# Reshaping a nanobody against a bacterial acylphosphatase

The surface this nanobody covers on a bacterial acylphosphatase consists of a loop, the helix that follows it and a second loop nearby. All structures and outcomes here are computed from modelled interfaces, not measured.

Target: MEMYQSHLIVSGRVQGVFYRASCQDVAVKYGLNGWVKNLSTGDVEVLVQGEKEQIEKLIEWCKKGPPNAKVSDVKIEWQEMSEEINGFSVR

Starting nanobody: QVQLVESGGGLVQAGDSLRLSCAASGRTVRFGSMGWFRQAPGKERERVASITASDGSTDYADSVKGRFTISRDNAKRTLYLQMNTLKPEDTAVYYCAALDLLSNDYWGQGTQVTVSS

Numbering is sequential along each chain, with no antibody scheme. The binder's CDRs meet the target's G16–F18 loop, R20 and P67–N68 loop, while its framework lies along the helix from A21 to K29. Each variant is made from, and compared with, the best design so far: the parent.

## S50P/D59G

With S50P/D59G installed in CDR2, the nanobody is predicted to be an inferior binder. In the parent, S50 grazes the target's N68 and D59 rests against its P67. The variant has no reliable pose. Proline restricts the backbone and glycine removes a side chain, so either could be responsible.

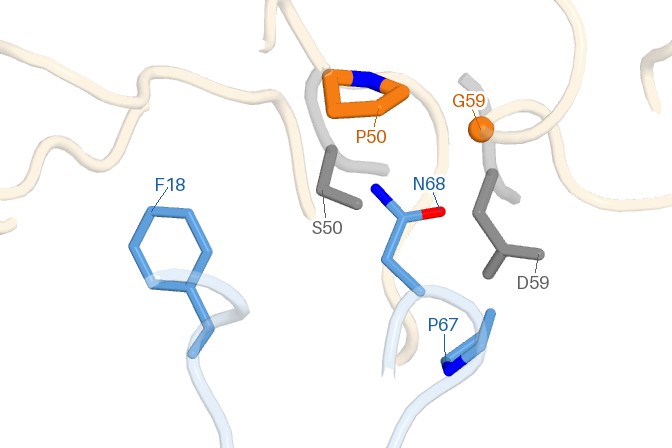
S50P/D59G near the target's F18, P67 and N68, with old side chains gray, new ones orange and target residues blue. Only one of the repeated predictions is pictured each time, with dashes for its possible hydrogen bonds; some don't hold up in repeat predictions, and the text doesn't count them.

## T52L/A98Y

With T52L/A98Y applied, predicted binding is reduced. T52 in CDR2 gives up a hydroxyl suited to its hydrogen bond with the target's N68, and A98 in CDR3, at the fringe of the target's F18, becomes much bulkier. The variant's placement is uncertain, and neither change can be singled out.

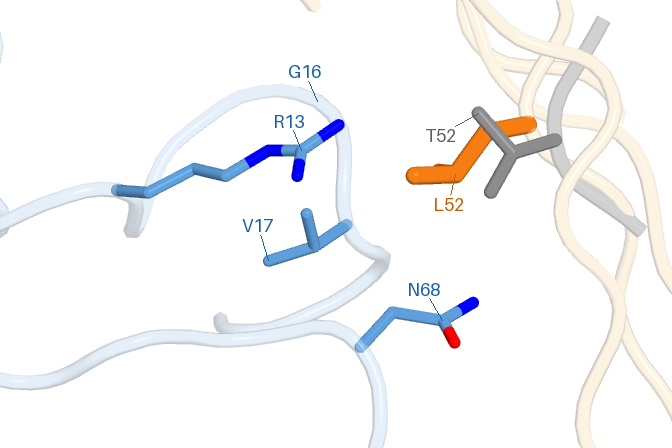
T52L near the target's G16, V17 and N68.

## L99E

With L99E in CDR3, the modelled binder appears to hold the target about as tightly. Leucine lies against the target's G16, V17 and F18, whereas glutamate hydrogen-bonds to their backbone and still touches G16 and F18. The binder's S50 also reaches target F18, and its S103 bonds to target N38. The new bonds may only repay the cost of burying a charge. The parent stays.

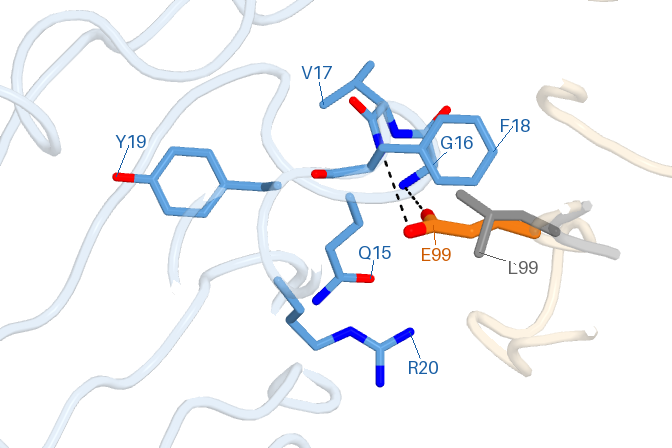
L99E beside the target's loop from Q15 to R20.

## G35Y/L99V

The short version for G35Y/L99V: likely worse binding. G35 in CDR1 only brushes the target's F18, and tyrosine may not fit there. Valine has less reach than L99 toward the target's G16–F18 loop. No dependable pose emerges to test either idea.

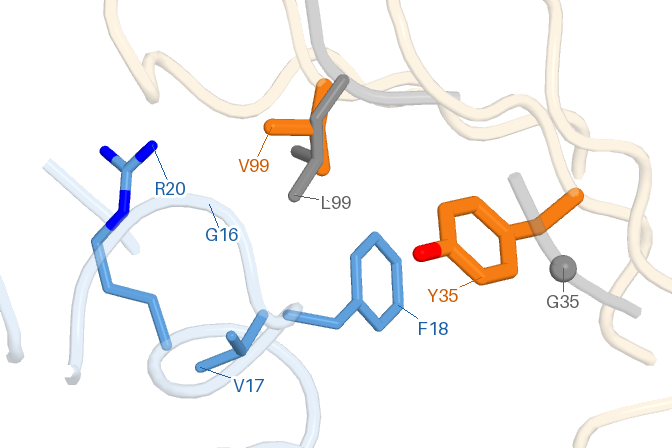
G35Y/L99V near the target's G16, V17 and F18.

## S33R/G35N

The S33R/G35N variant is predicted to bind less strongly than the parent. S33 in CDR1 hydrogen-bonds to the target's G16 backbone and touches F18. Larger polar side chains at binder positions 33 and 35 may crowd that ring, though the variant's pose is unresolved.

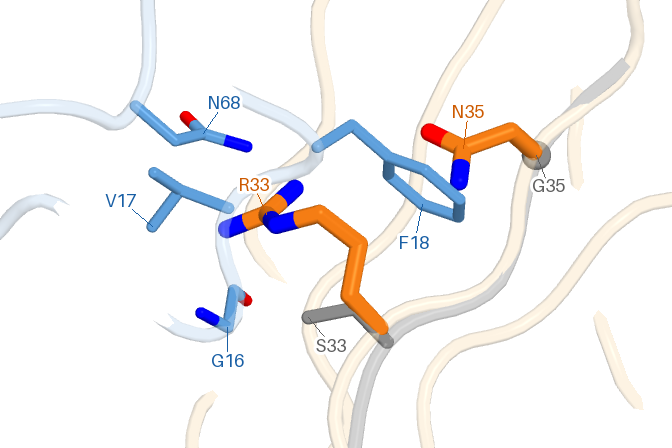
S33R/G35N, laid onto the earlier design's pose, near the target's G16, V17 and F18.

## T52L/L99E

The T52L/L99E variant's predicted affinity increases. L52 trades a hydrogen bond to the target's N68 for packing against it. E99 bonds to the backbone of target V17 and F18 and now forms a salt bridge with R20. The binder's S50 and S103 gain contact with target F18 and N38, respectively. Since L99E alone is neutral, L52 appears to help, at least alongside glutamate. This becomes the parent.

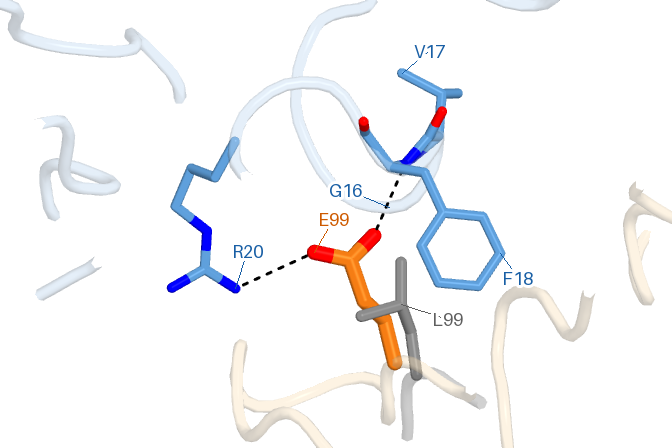
L99E beside the target's G16, V17, F18 and R20.

## S103D/D105W

With S103D/D105W installed in CDR3, the nanobody is expected to be a far inferior binder. In the parent, S103 hydrogen-bonds to the target's N38 and, through its backbone, to R20, which also pairs with the binder's D105. Added charge near E99 or the bulk of tryptophan may disturb this arrangement, but the model cannot place the variant reliably.

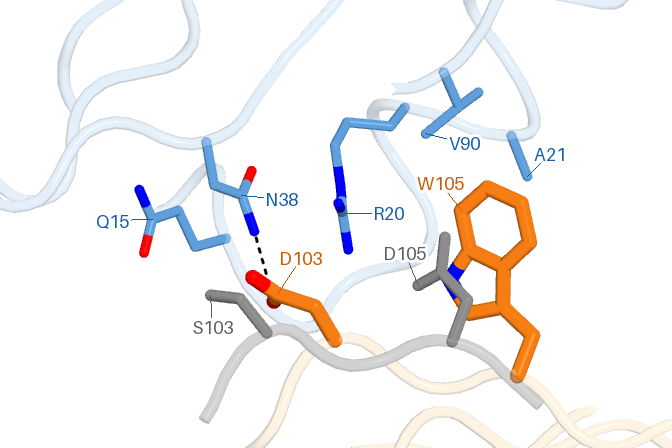
S103D/D105W near the target's R20, N38 and V90.

## G35A/D59I

With G35A/D59I applied, computed binding is sharply reduced, and the pose is uncertain. Alanine adds a methyl close to the target's F18. Isoleucine cannot keep the hydrogen bond that D59 now makes to the target's N68. Either could matter.

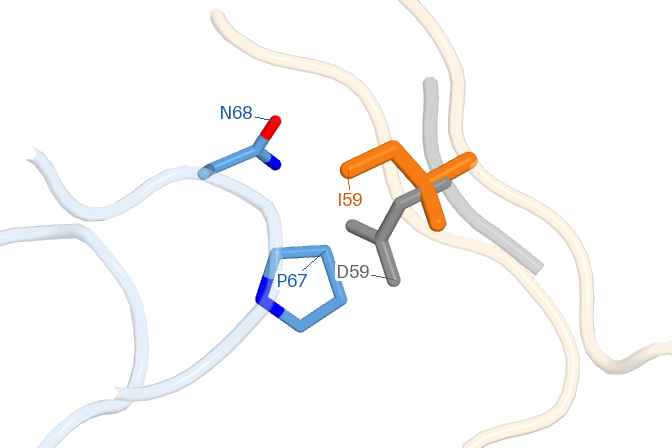
D59I beside the target's P67 and N68.

## R30I

With R30I in CDR1, the modelled binder appears to bind about as tightly. Neither side chain makes lasting contact with the target, which probably explains the indifference. R30 stays.

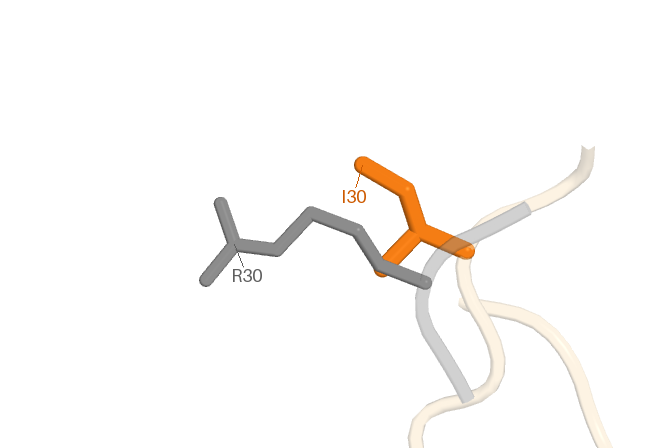
R30I, with no target residue close enough to be drawn.

## S50A/D105L

The short version for S50A/D105L: likely better binding. A50 loses serine's hydrogen bond to the target's N68 but stays against F18. L105 gives up the salt bridge to target R20 and also meets F18. The binder's framework R47 gains hydrogen bonds to the target's V17 backbone and S22. A more nonpolar setting for the ring plausibly outweighs the lost bonds, though credit belongs to the pair. Both changes carry forward.

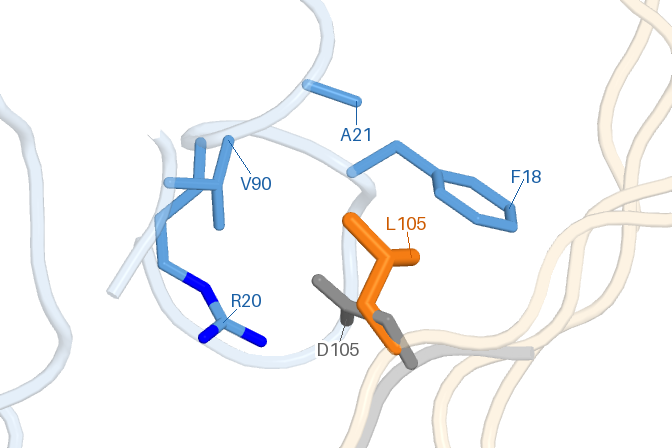
D105L near the target's F18, R20 and V90.

## M34V/L52M

The M34V/L52M variant is predicted to bind about as strongly as the parent. Position 34 in CDR1 remains marginal to the target's F18. Methionine at 52 covers the target's V17 and N68 as leucine does, suggesting that either nonpolar chain serves. The binder's D59 loses its packing against target N68. Neither change is kept.

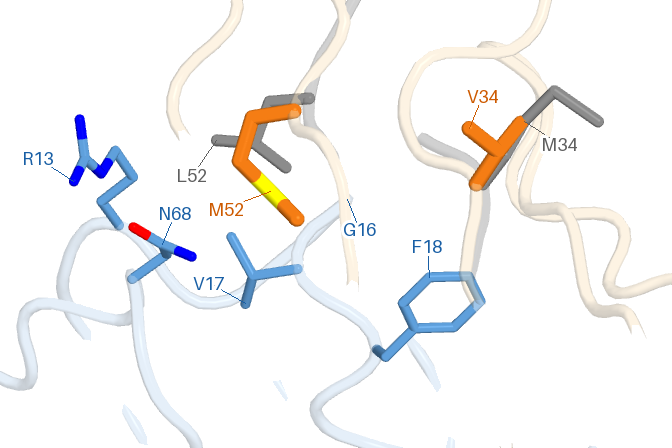
M34V/L52M near the target's V17, F18 and N68.

## D59F/E99M

The D59F/E99M variant's predicted affinity falls steeply, and no trustworthy pose is found. Both carboxylates are gone: D59 bonds to the target's N68, and E99 to its G16 and F18 backbone and R20. Nonpolar replacements probably leave those partners unsatisfied.

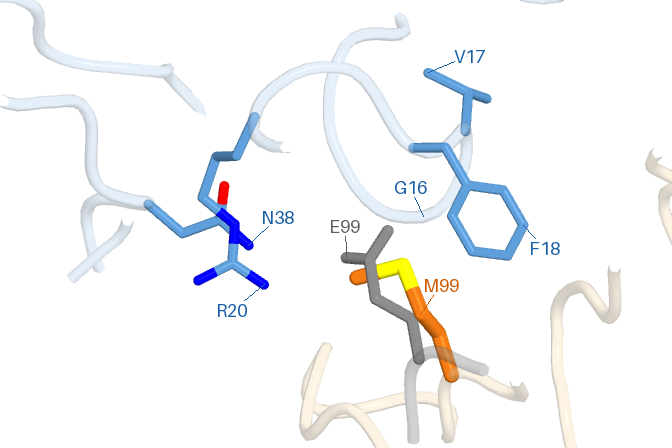
E99M near the target's G16, F18 and R20.

## D59L/E99W

With D59L/E99W installed, the nanobody is predicted to be a much poorer binder. The same carboxylates are lost, and tryptophan brings a large ring to the target's G16–F18 loop. The pose is again doubtful, so lost bonds cannot be separated from crowding.

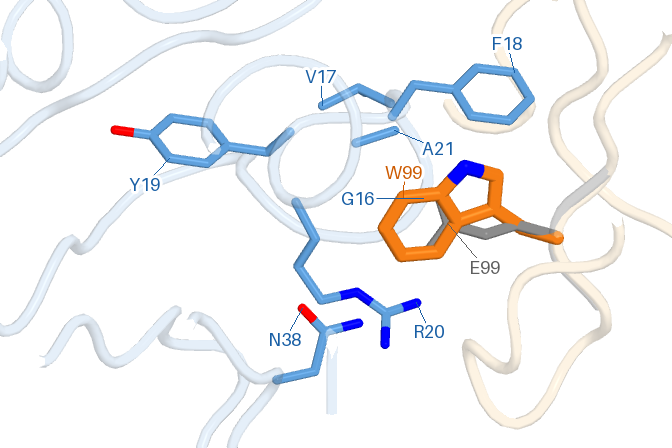
E99W, laid onto the earlier design's pose, near the target's G16, F18 and R20.

## S33I

With S33I applied, predicted binding is enhanced. Serine's hydrogen bond to the target's G16 backbone gives way to isoleucine lying against V17 and F18. The binder's R47 also reaches F18, while its L52, D59 and E99 lose some packing with target V17, N68 and G16, respectively. Covering the nonpolar V17–F18 pair seems worth more than these losses. This is the new parent.

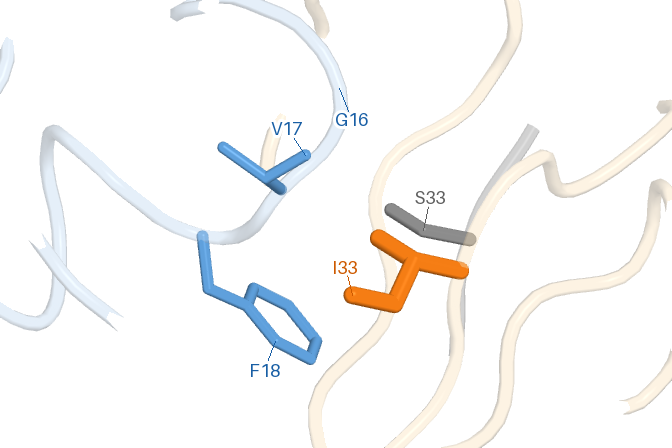
S33I beside the target's G16, V17 and F18.

## D59W/S103E

With D59W/S103E, the modelled binder appears to bind far less tightly. W59 keeps contact with the target's P67 but loses the bond to N68. E103 retains its backbone bond to target R20 but leaves N38 for Q15. The binder's R47 gains a bond to target N68 while losing F18 and S22. Both larger side chains seem to disrupt polar contacts, in unknown shares.

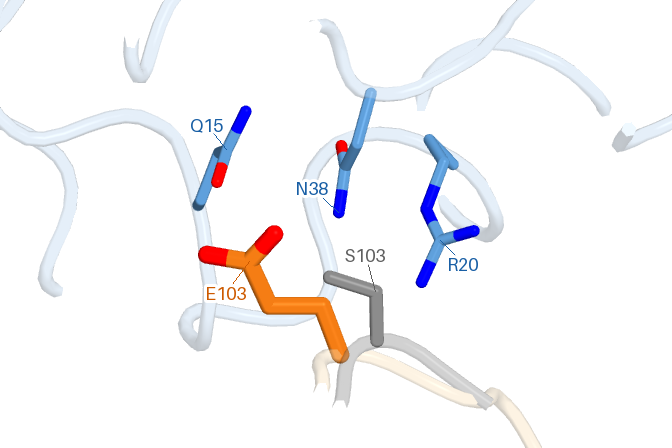
S103E near the target's Q15, R20 and N38.

## E99L

The short version for E99L: likely much worse binding. Leucine touches the target's G16 and F18 but cannot bond to their backbone or pair with R20. Bonds from the binder's R47 to target S22 and from its S103 to target N38 also disappear. The two residues are about equivalent in the starting design, so glutamate's value evidently depends on context, perhaps on reaching R20, which D105 no longer pairs with.

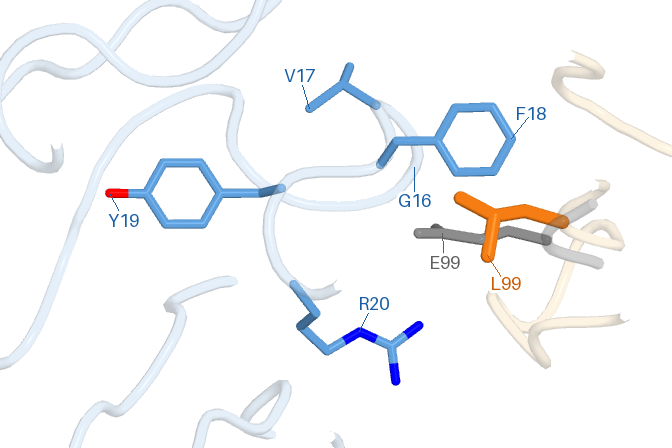
E99L beside the target's G16, F18 and R20.

## I33T

The I33T variant is predicted to bind less strongly than the parent. Threonine touches the target's G16 and F18 but no longer V17. The binder's E99 loses its bond to the F18 backbone, although its R47 gains one to the target's P67 backbone. Like serine, threonine may be too small and polar to cover V17.

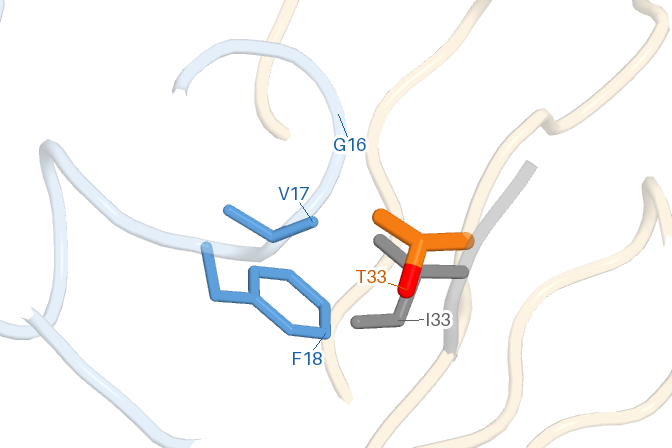
I33T beside the target's G16, V17 and F18.

## E99H

The E99H variant's predicted affinity drops greatly, with no convincing pose. Histidine can hydrogen-bond, but it lacks the negative charge that suits the target's backbone amides and R20. Polarity alone appears insufficient.

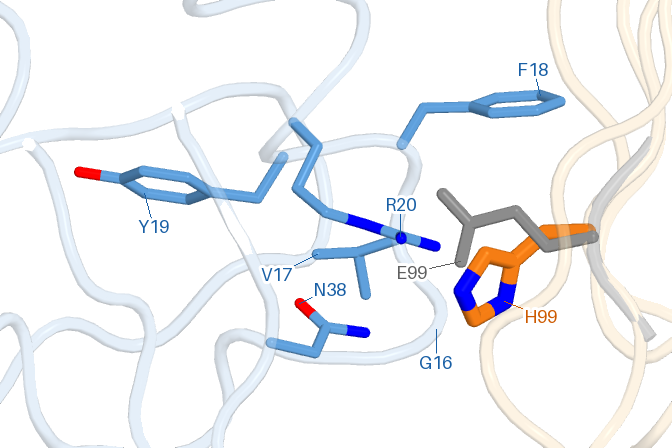
E99H, laid onto the earlier design's pose, near the target's G16, F18 and R20.

## The final design

The best design carries S33I/S50A/T52L/L99E/D105L. It is predicted to bind far better than the start, with a confidently modelled interface.

Final nanobody: QVQLVESGGGLVQAGDSLRLSCAASGRTVRFGIMGWFRQAPGKERERVAAILASDGSTDYADSVKGRFTISRDNAKRTLYLQMNTLKPEDTAVYYCAAEDLLSNLYWGQGTQVTVSS

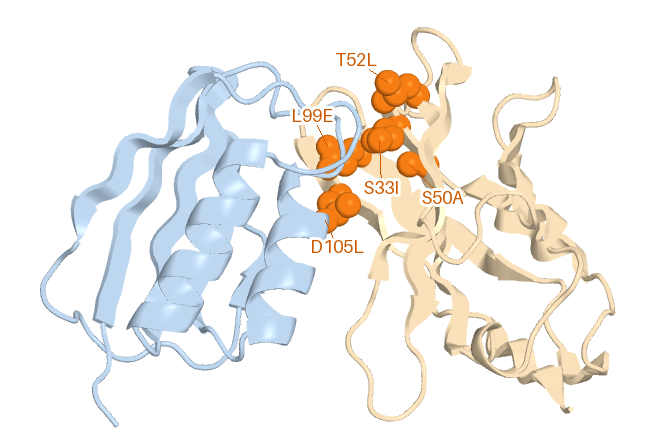
The final complex, with the target pale blue, the binder pale orange and side chains that differ from the start as orange spheres.

## What this target wants

The predictions favor a nonpolar surround for the target's F18, supplied by the binder's I33, F37, A50, A97 and L105. Isoleucine at 33, which also covers target V17, does better than serine or threonine. At binder position 52, leucine or methionine suits the surface by target N68.

They also favor well-placed polar groups. In the final setting, E99 is the clearest case, bonding to the target's loop backbone and R20; nonpolar or histidine replacements fare badly. The binder's D59 and S103, which bond to target N68 and N38, look worth keeping, although they are only changed alongside other positions.

The framework contacts persist but are untested: the binder's E44, R45 and W107 meet the target's helix, and its R47 reaches both loops and S22.

The predictions argue against removing the carboxylates at binder positions 59 and 99, putting an acid at 103 or enlarging G35, with only the case at 99 isolated by single changes.